The surface that the binder covers on this Peptidase M28 domain-containing protein from Enterobacteriaceae is a short strand flanked by loops and helices. It offers backbone hydrogen bonds, patches of aromatic and aliphatic side chains, and some positive charge. The binder is an 84-residue minibinder. All structures and binding changes here are computed predictions, and none has been confirmed by measurement.

Target sequence: MQLVAYASEEPPFFRSDEMGSAVHAASLERPVKLMIALEMIGYYDSAPGSQDYPYPAMSWLYPDRGDFIAVVGRMQDINAVRQVKATLLSSRYLSVYSMNAPGFIPGIDFSDHLNYWQHDIPAVMITDTAFYRNKQYHLPGDTADRLNYQKMAQVVDGVINLLYNSK

Starting binder: GLTVRLAEDERDEFGQPIAYILDENGRPILGALYRDKKSGERVIVLPDQDDDGDLIFVKKPLSEFSRDFQDRILDALDEARRAQ

Folding the sequences together gives this model.
Amino acid sequence: MQLVAYASEEPPFFRSDEMGSAVHAASLERPVKLMIALEMIGYYDSAPGSQDYPYPAMSWLYPDRGDFIAVVGRMQDINAVRQVKATLLSSRYLSVYSMNAPGFIPGIDFSDHLNYWQHDIPAVMITDTAFYRNKQYHLPGDTADRLNYQKMAQVVDGVINLLYNSK
Amino acid sequence: GLTVRLAEDERDEFGQPIAYILDENGRPILGALYRDKKSGERVIVLPDQDDDGDLIFVKKPLSEFSRDFQDRILDALDEARRAQ
């Protein structure tokens, strides 16, 4: 399940999104200034070598341990990514890394919300990097007892604080 | 030698195949050549770092590179297109 948050001039709003069926209603109610997709935010692994990357060169920039949350956006959304990253870091419980990349770079196009509907509106995804860290991703072994609910709560709290304070 | 590989399914803003720039071992150097919609120029999308050292990408017009590099890239692109 994907949770999507929308910042606007009015109070922010949230949707639990099924692909294609709920998007139009959310976009029609008010102007949207920022879209944030929370995509798999619960799996953390501090073991050495627990974090994979699509390109070997990325392992020179980022940790080899999957105990961080990632903030990902398009090339044009650097400021939005910076804003979200700074908010999550203020929790002091989260290690946060970011990436801004073109849509054709592997691992960037995994959220329809970043590519799907409003290219003129800044869009950010928050993710535990899914299959680059969680080897049970989309498999029967991907169970709830493997999740870090404290870190998930910190991510959600950070997003809520961002949306209510971004004015 | 510098070589270029045309993406099978990936397209730029003009519907043209993304052209990956390969190193001497045939591996992508995490850069891509395509035509920029706003300027109409060929650009290379290259990795860079933000103020925190995290990965970002920038567009750099091919015209900002040395003439020798420009000629090599365009020759490699032509060769890749003929091999299609």

At the start, binder strand 5 runs along the target strand, with L55 and F57 hydrogen-bonded, backbone to backbone, to target N100. Binder D50, D52 and D54 form salt bridges with target K85, while binder I18, Y20 and A32 gather around target F104. Each candidate is made from, and compared with, the best design so far, called the template.

The F57Q and V58M candidate is set against the template, and its predicted binding is far inferior. Both edits lie in strand 5. In the template, F57 rests among target M75, A101, P102 and I105, whereas V58 only grazes target M75. The candidate has no reliable bound model. Putting a polar amide in that nonpolar hollow is a plausible cause, although the edits are not separated. The template stays.

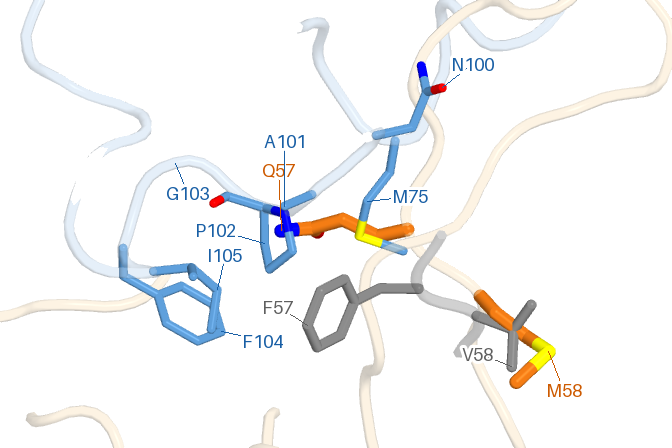
F57Q and V58M laid onto the template's pose near target M75, N100, P102 and I105, with old side chains gray, new ones orange and target residues blue. These views use one predicted model apiece and draw its polar contacts as dashes; a bond that most other predictions lack is treated as absent in the text.

Status of L55W: predicted affinity is diminished versus the template. The strand 5 leucine fits against target L61, Y62 and M99 while its backbone bonds to target Y62 and N100. With tryptophan, the binder cannot be placed with certainty. The indole may be too bulky for a site so close to the paired backbones, and the edit is dropped.

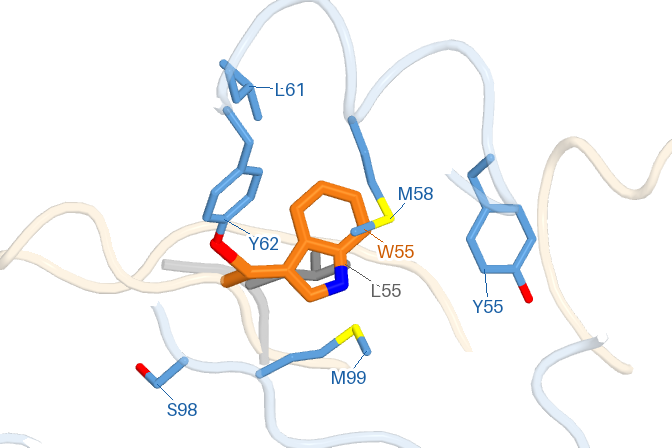
L55W beside target Y55, M58, L61, Y62 and M99.

In the D48K and L55I candidate, predicted recognition of the target is better. Position 48, in strand 4, has no lasting target contact with either side chain. I55 keeps the leucine's packing and backbone bonds and also reaches target M58. Elsewhere, binder Y34 meets target F104 and binder F57 meets target I108, while binder D50 loses its salt bridge to target K85 and binder D54 leaves target Y97. A β-branched side chain suits a strand and may fill this site better, though the charge reversal at 48 could contribute too. This candidate becomes the template.

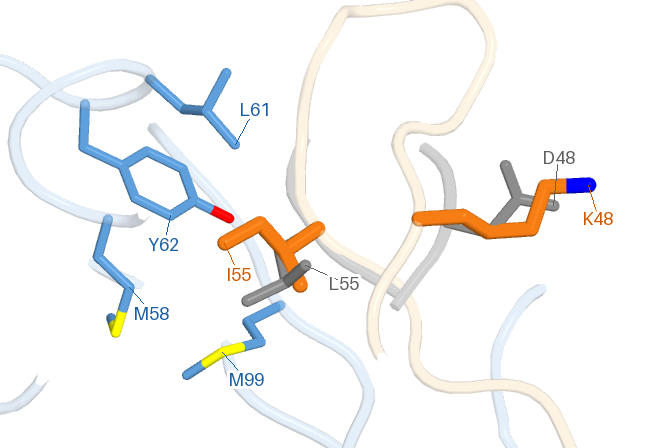
L55I and D48K, with target M58, L61, Y62 and M99.

Swapping in Y20F and Y34M is expected to leave a much weaker binder. In the template, Y20 in strand 2 hydrogen-bonds to the backbone of target F104 and lies against target F104 and P106. Y34 in strand 3 also touches target F104. The edits remove a hydroxyl from one position and an aromatic ring from the other, and no dependable complex emerges. Either loss could loosen the hold on this target loop. Neither edit is kept.

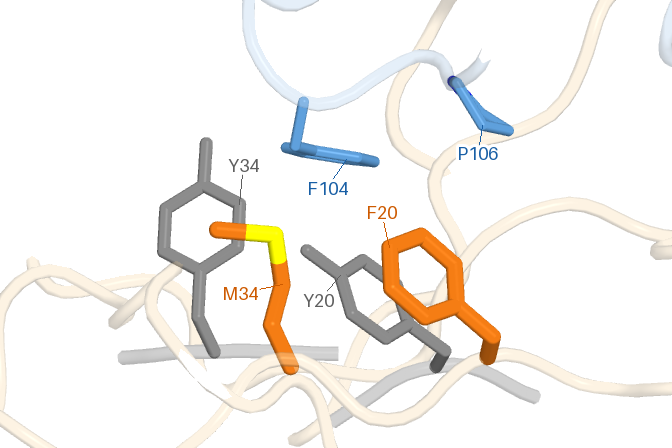
Y20F and Y34M around target F104 and P106.

Consider P28Y with D52E: the pair is predicted to help binding. Both positions are in binder loops. Proline touches only target Y55, while the larger tyrosine extends to target I105 and P106 as well. E52 preserves the salt bridge to target K85 with a longer side chain. Wider coverage of nonpolar surface is a reasonable explanation, but the glutamate's share is unknown. Both edits enter the template.

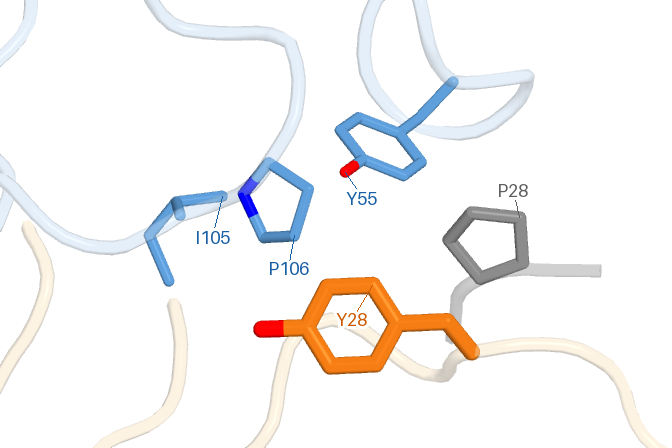
P28Y with target Y55, I105 and P106.

The L30G and D54V candidate shows reduced binding in the prediction. In strand 3, L30 leans on target Y55, which glycine scarcely reaches. In strand 5, D54 pairs with target K85 and hydrogen-bonds to the side chain and backbone of target S98, whereas valine merely rests against that serine. Binder F57 picks up target Y55, and binder K59 lets go of target M75. Lost packing and lost polar bonds may both matter, and the template is unchanged.

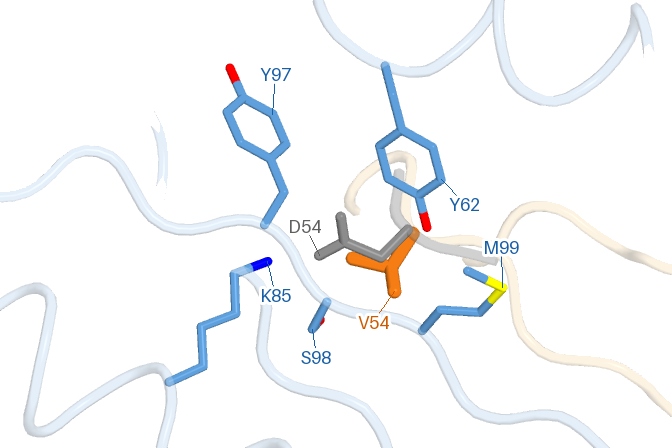
D54V among target Y62, K85, Y97, S98 and M99.

Set against the template, the Y20I and I56S candidate is computed to bind far less well. Isoleucine cannot supply the hydrogen bond from Y20 to the backbone of target F104, and serine offers less surface where I56, in strand 5, lies on target N100. No trustworthy arrangement is found for the candidate, so these losses are inferred from the template. Both edits are discarded.

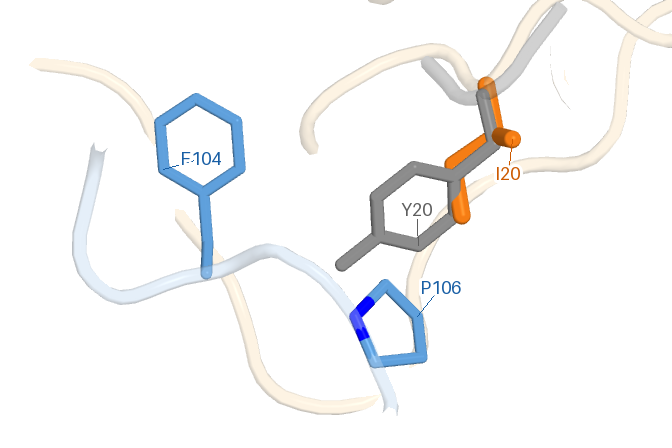
Y20I laid onto the template's pose beside target F104 and P106.

Status of Q49F with D54E: modelled affinity falls sharply. Q49, in strand 4, contacts target L61, and D54 ties into target K85 and S98. The candidate's position on the target is unresolved. Glutamate keeps the charge, but its extra length may spoil the hydrogen-bond geometry, or the new phenyl ring may crowd target L61. The template stays as it is.

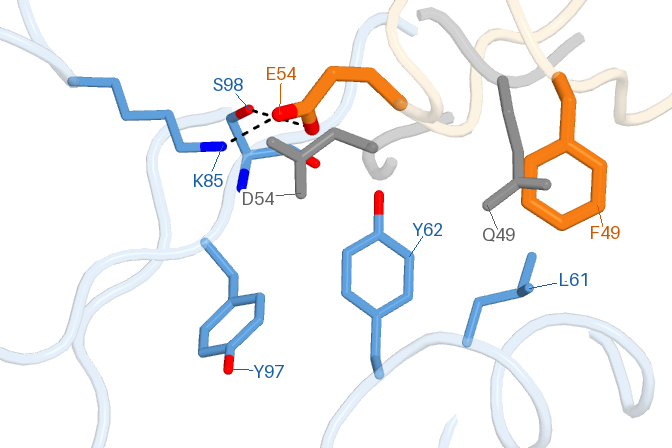
D54E and Q49F, with target L61, Y62, K85 and S98.

In the D54L and I55N candidate, computed recognition of the target is far poorer. These strand 5 neighbors trade chemical character. Leucine replaces the carboxylate facing target K85 and S98, and a polar amide replaces the isoleucine among target M58, L61, Y62 and M99. No convincing bound structure results. Each new side chain looks mismatched to its surroundings, though their separate costs are unknown, and neither is carried forward.

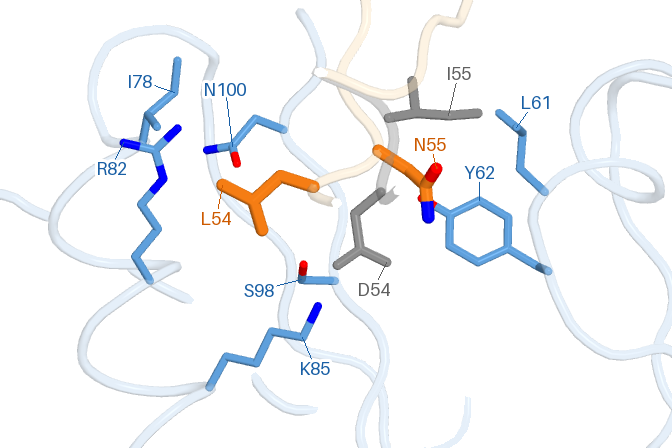
I55N and D54L near target L61, Y62, K85, S98 and N100.

Swapping in Y20I alone is predicted to weaken the binder greatly. The tyrosine bonds to the backbone of target F104 and covers target P106, and without it the model again fails to settle on a placement. Isoleucine probably lacks both the reach and the polar tip needed here. This edit is damaging enough without I56S, so the earlier pair says little about position 56. Y20 stays.

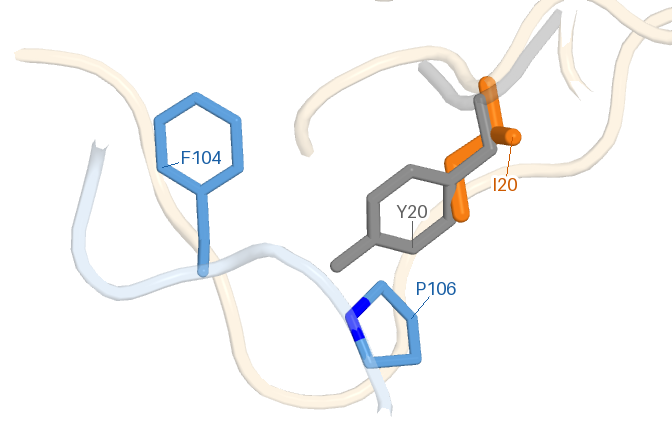
Y20I superimposed on the template's pose, with target F104 and P106.

Take Y28V with F57Q: together they hurt predicted binding. V28 touches target P56 in place of the tyrosine's partners, target Y55, I105 and P106. Q57 keeps the backbone pairing with target N100 and the contact with target A101, adds target M99 and hydrogen-bonds to target Y55, but gives up target M75, P102 and I105.

The binder also shifts. Its E10, Y20 and A32 lose interactions with target F104, including the tyrosine's hydrogen bond. Instead, E10 bonds to the backbone of target G107, A32 meets target P106, and binder P47 meets target A57. The new contacts apparently do not repay those lost, and the template is retained.

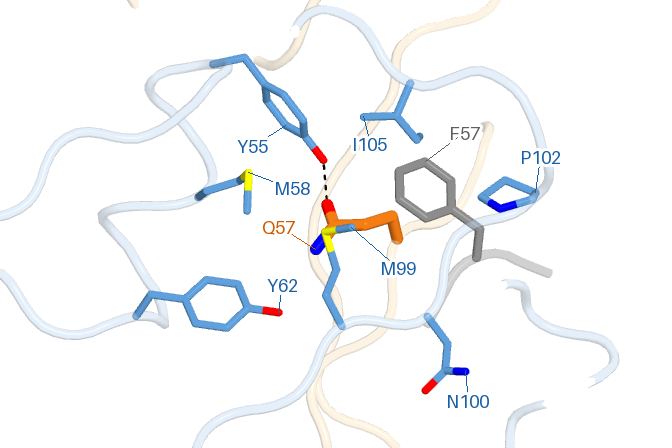
F57Q with target Y55, M99, N100, P102 and I105.

The Y20W candidate shows greatly reduced binding in the model. Tryptophan is aromatic and can donate a hydrogen bond, but it is larger than tyrosine and its donor points differently. It probably cannot reproduce the fit to target P106 and the backbone of target F104, although there is no reliable complex to check. The edit is left out.

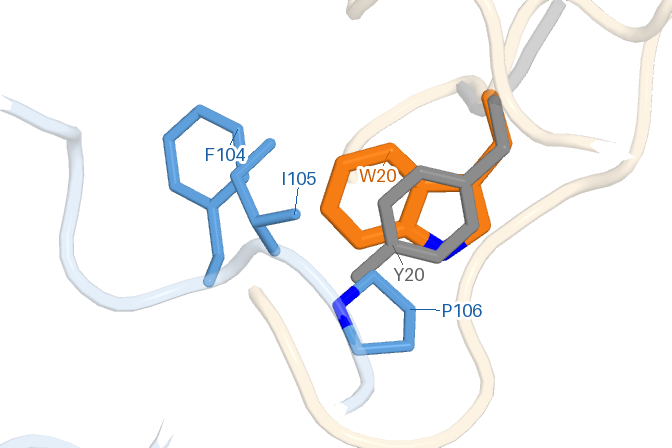
Y20W laid onto the template's pose near target F104, I105 and P106.

The E10F and Y20W candidate is compared with the template, and its predicted binding is far inferior. E10 sits in a binder loop against target F104. A phenyl ring there might in principle stack on that residue, but the binding mode remains uncertain. Since Y20W is very costly alone, the result shows only that E10F does not rescue it. Neither edit is adopted.

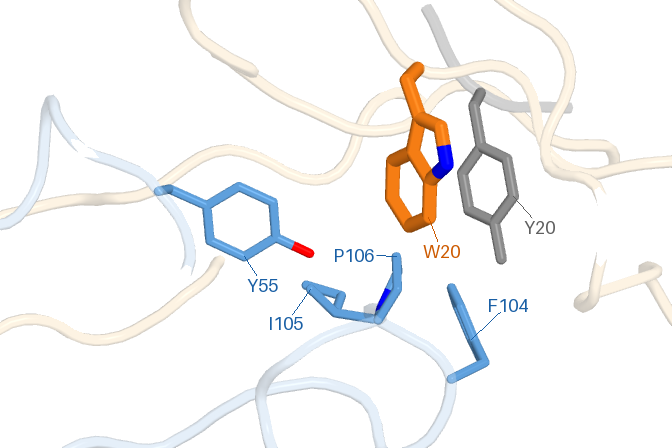
Y20W beside target Y55, F104, I105 and P106.

Status of F69Y: predicted affinity improves over the template. Position 69, in helix 1, makes no persistent target contact before or after. Elsewhere, binder Y28 moves from target I105 and P106 to target P56, binder I29 settles on target Y55 and P106, and binder D54 loses its bond to the backbone of target S98. The added hydroxyl may adjust the binder's own packing, but the contacts do not directly explain the gain. F69Y joins the template.

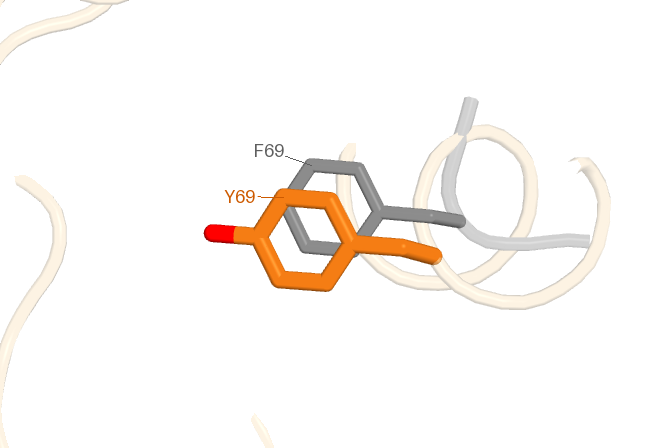
F69Y, with no target residue close enough to be drawn.

In the E10L and K37P candidate, modelled recognition of the target is much poorer. Both are loop edits. Leucine touches target F104 as glutamate does, and neither residue at 37 engages the target steadily. Binder Y28 returns from target P56 to target I105 and P106, binder I29 loses target Y55 and P106, and binder L30 gains target Y55. Proline could strain its loop, but these modest exchanges do not account for so large a drop. The template stands.

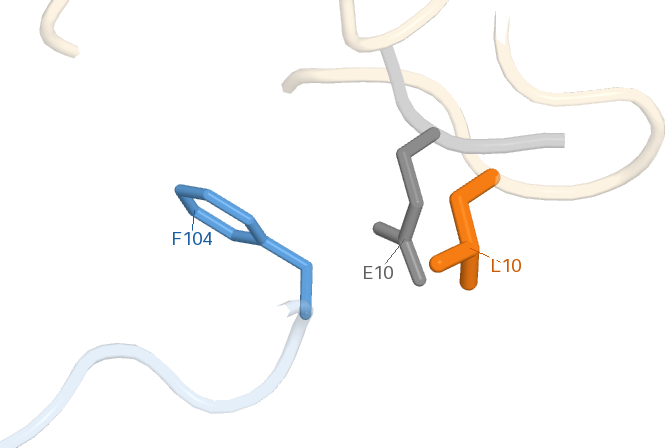
E10L next to target F104.

Swapping in D50Y and V58F is expected to leave a far weaker binder. In this template, D50 in strand 4 forms a salt bridge with target R82, and V58 just brushes target M75. No well-defined complex is obtained. Tyrosine removes the charge pairing and phenylalanine adds bulk to strand 5, and either could be responsible. Both are set aside.

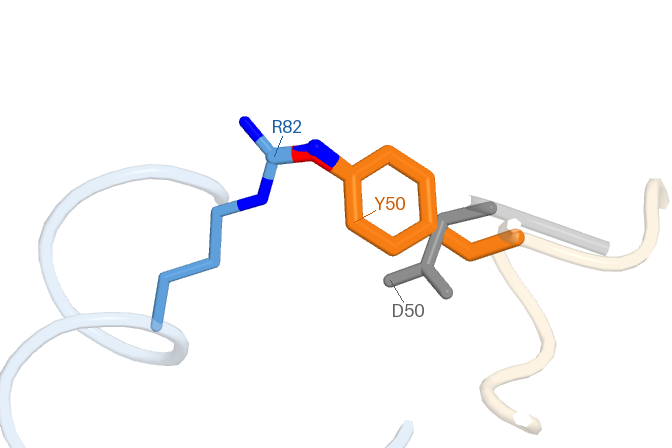
D50Y with target R82.

Now for Y34M alone: it badly hurts predicted binding. The strand 3 tyrosine lies against target F104, and with methionine the binder finds no assured placement. A flexible thioether seems a poor substitute for a flat ring here. Because this edit could explain the earlier loss with Y20F and Y34M, the value of the Y20 hydroxyl by itself remains open. Y34 stays.

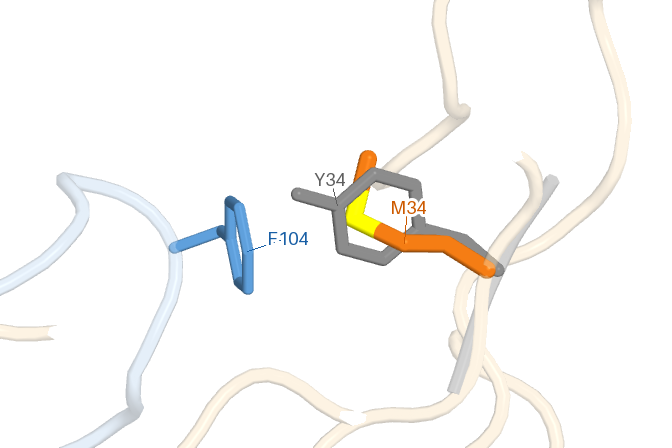
Y34M laid onto the template's pose beside target F104.

The E10L candidate shows strongly reduced binding in the prediction. Both glutamate and leucine lie against target F104, so the contacts leave the loss unexplained. The carboxylate may support the loop's shape or its solvation. The earlier drop with E10L and K37P therefore need not come from the proline. E10 is retained.

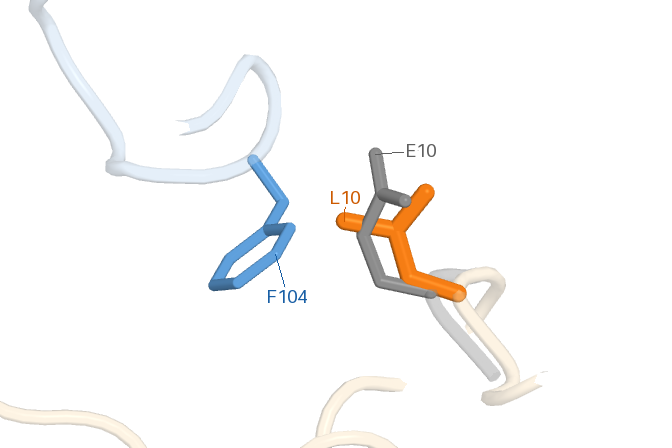
E10L as a single edit, with target F104.

The best design overall is the template carrying P28Y, D48K, D52E, L55I and F69Y. It is predicted to bind far better than the start, and its interface is modelled with confidence.

Final binder: GLTVRLAEDERDEFGQPIAYILDENGRYILGALYRDKKSGERVIVLPKQDDEGDIIFVKKPLSEFSRDYQDRILDALDEARRAQ

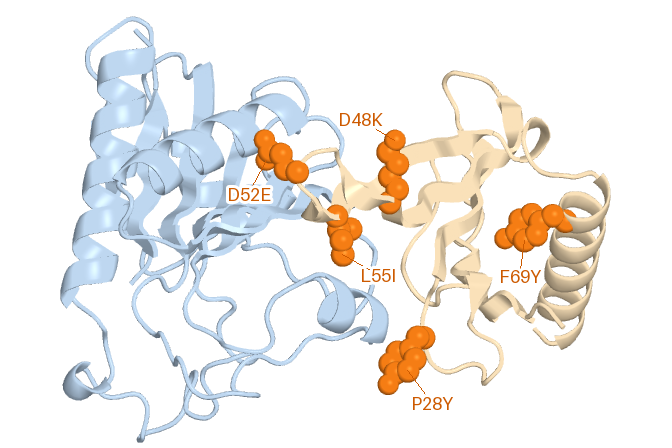
The whole final complex, with the target pale blue, the binder pale orange and side chains that differ from the start as orange spheres.

The predictions favor a binder strand paired with the backbone of target N100, with nonpolar side chains sized to the neighboring sites. That means isoleucine at binder position 55, against target M58, L61, Y62 and M99, and phenylalanine at 57, against target M75, A101, P102, I105 and I108. Around the target loop bearing F104 and P106, they favor tyrosines at binder positions 20 and 34 and glutamate at 10, each supported by single edits.

With less certainty, because the evidence comes from paired edits, they favor tyrosine at binder position 28 near target Y55, and acidic residues at binder positions 50, 52 and 54 facing target R82 and K85, with aspartate at 54 also bonding to target S98. Tyrosine at binder position 69 is favored, apparently indirectly. The predictions argue against tryptophan at 20 or 55, isoleucine at 20, methionine at 34 and leucine at 10. Candidates that put a polar side chain at 55 or 57, or remove the charge at 50 or 54, also fare worse.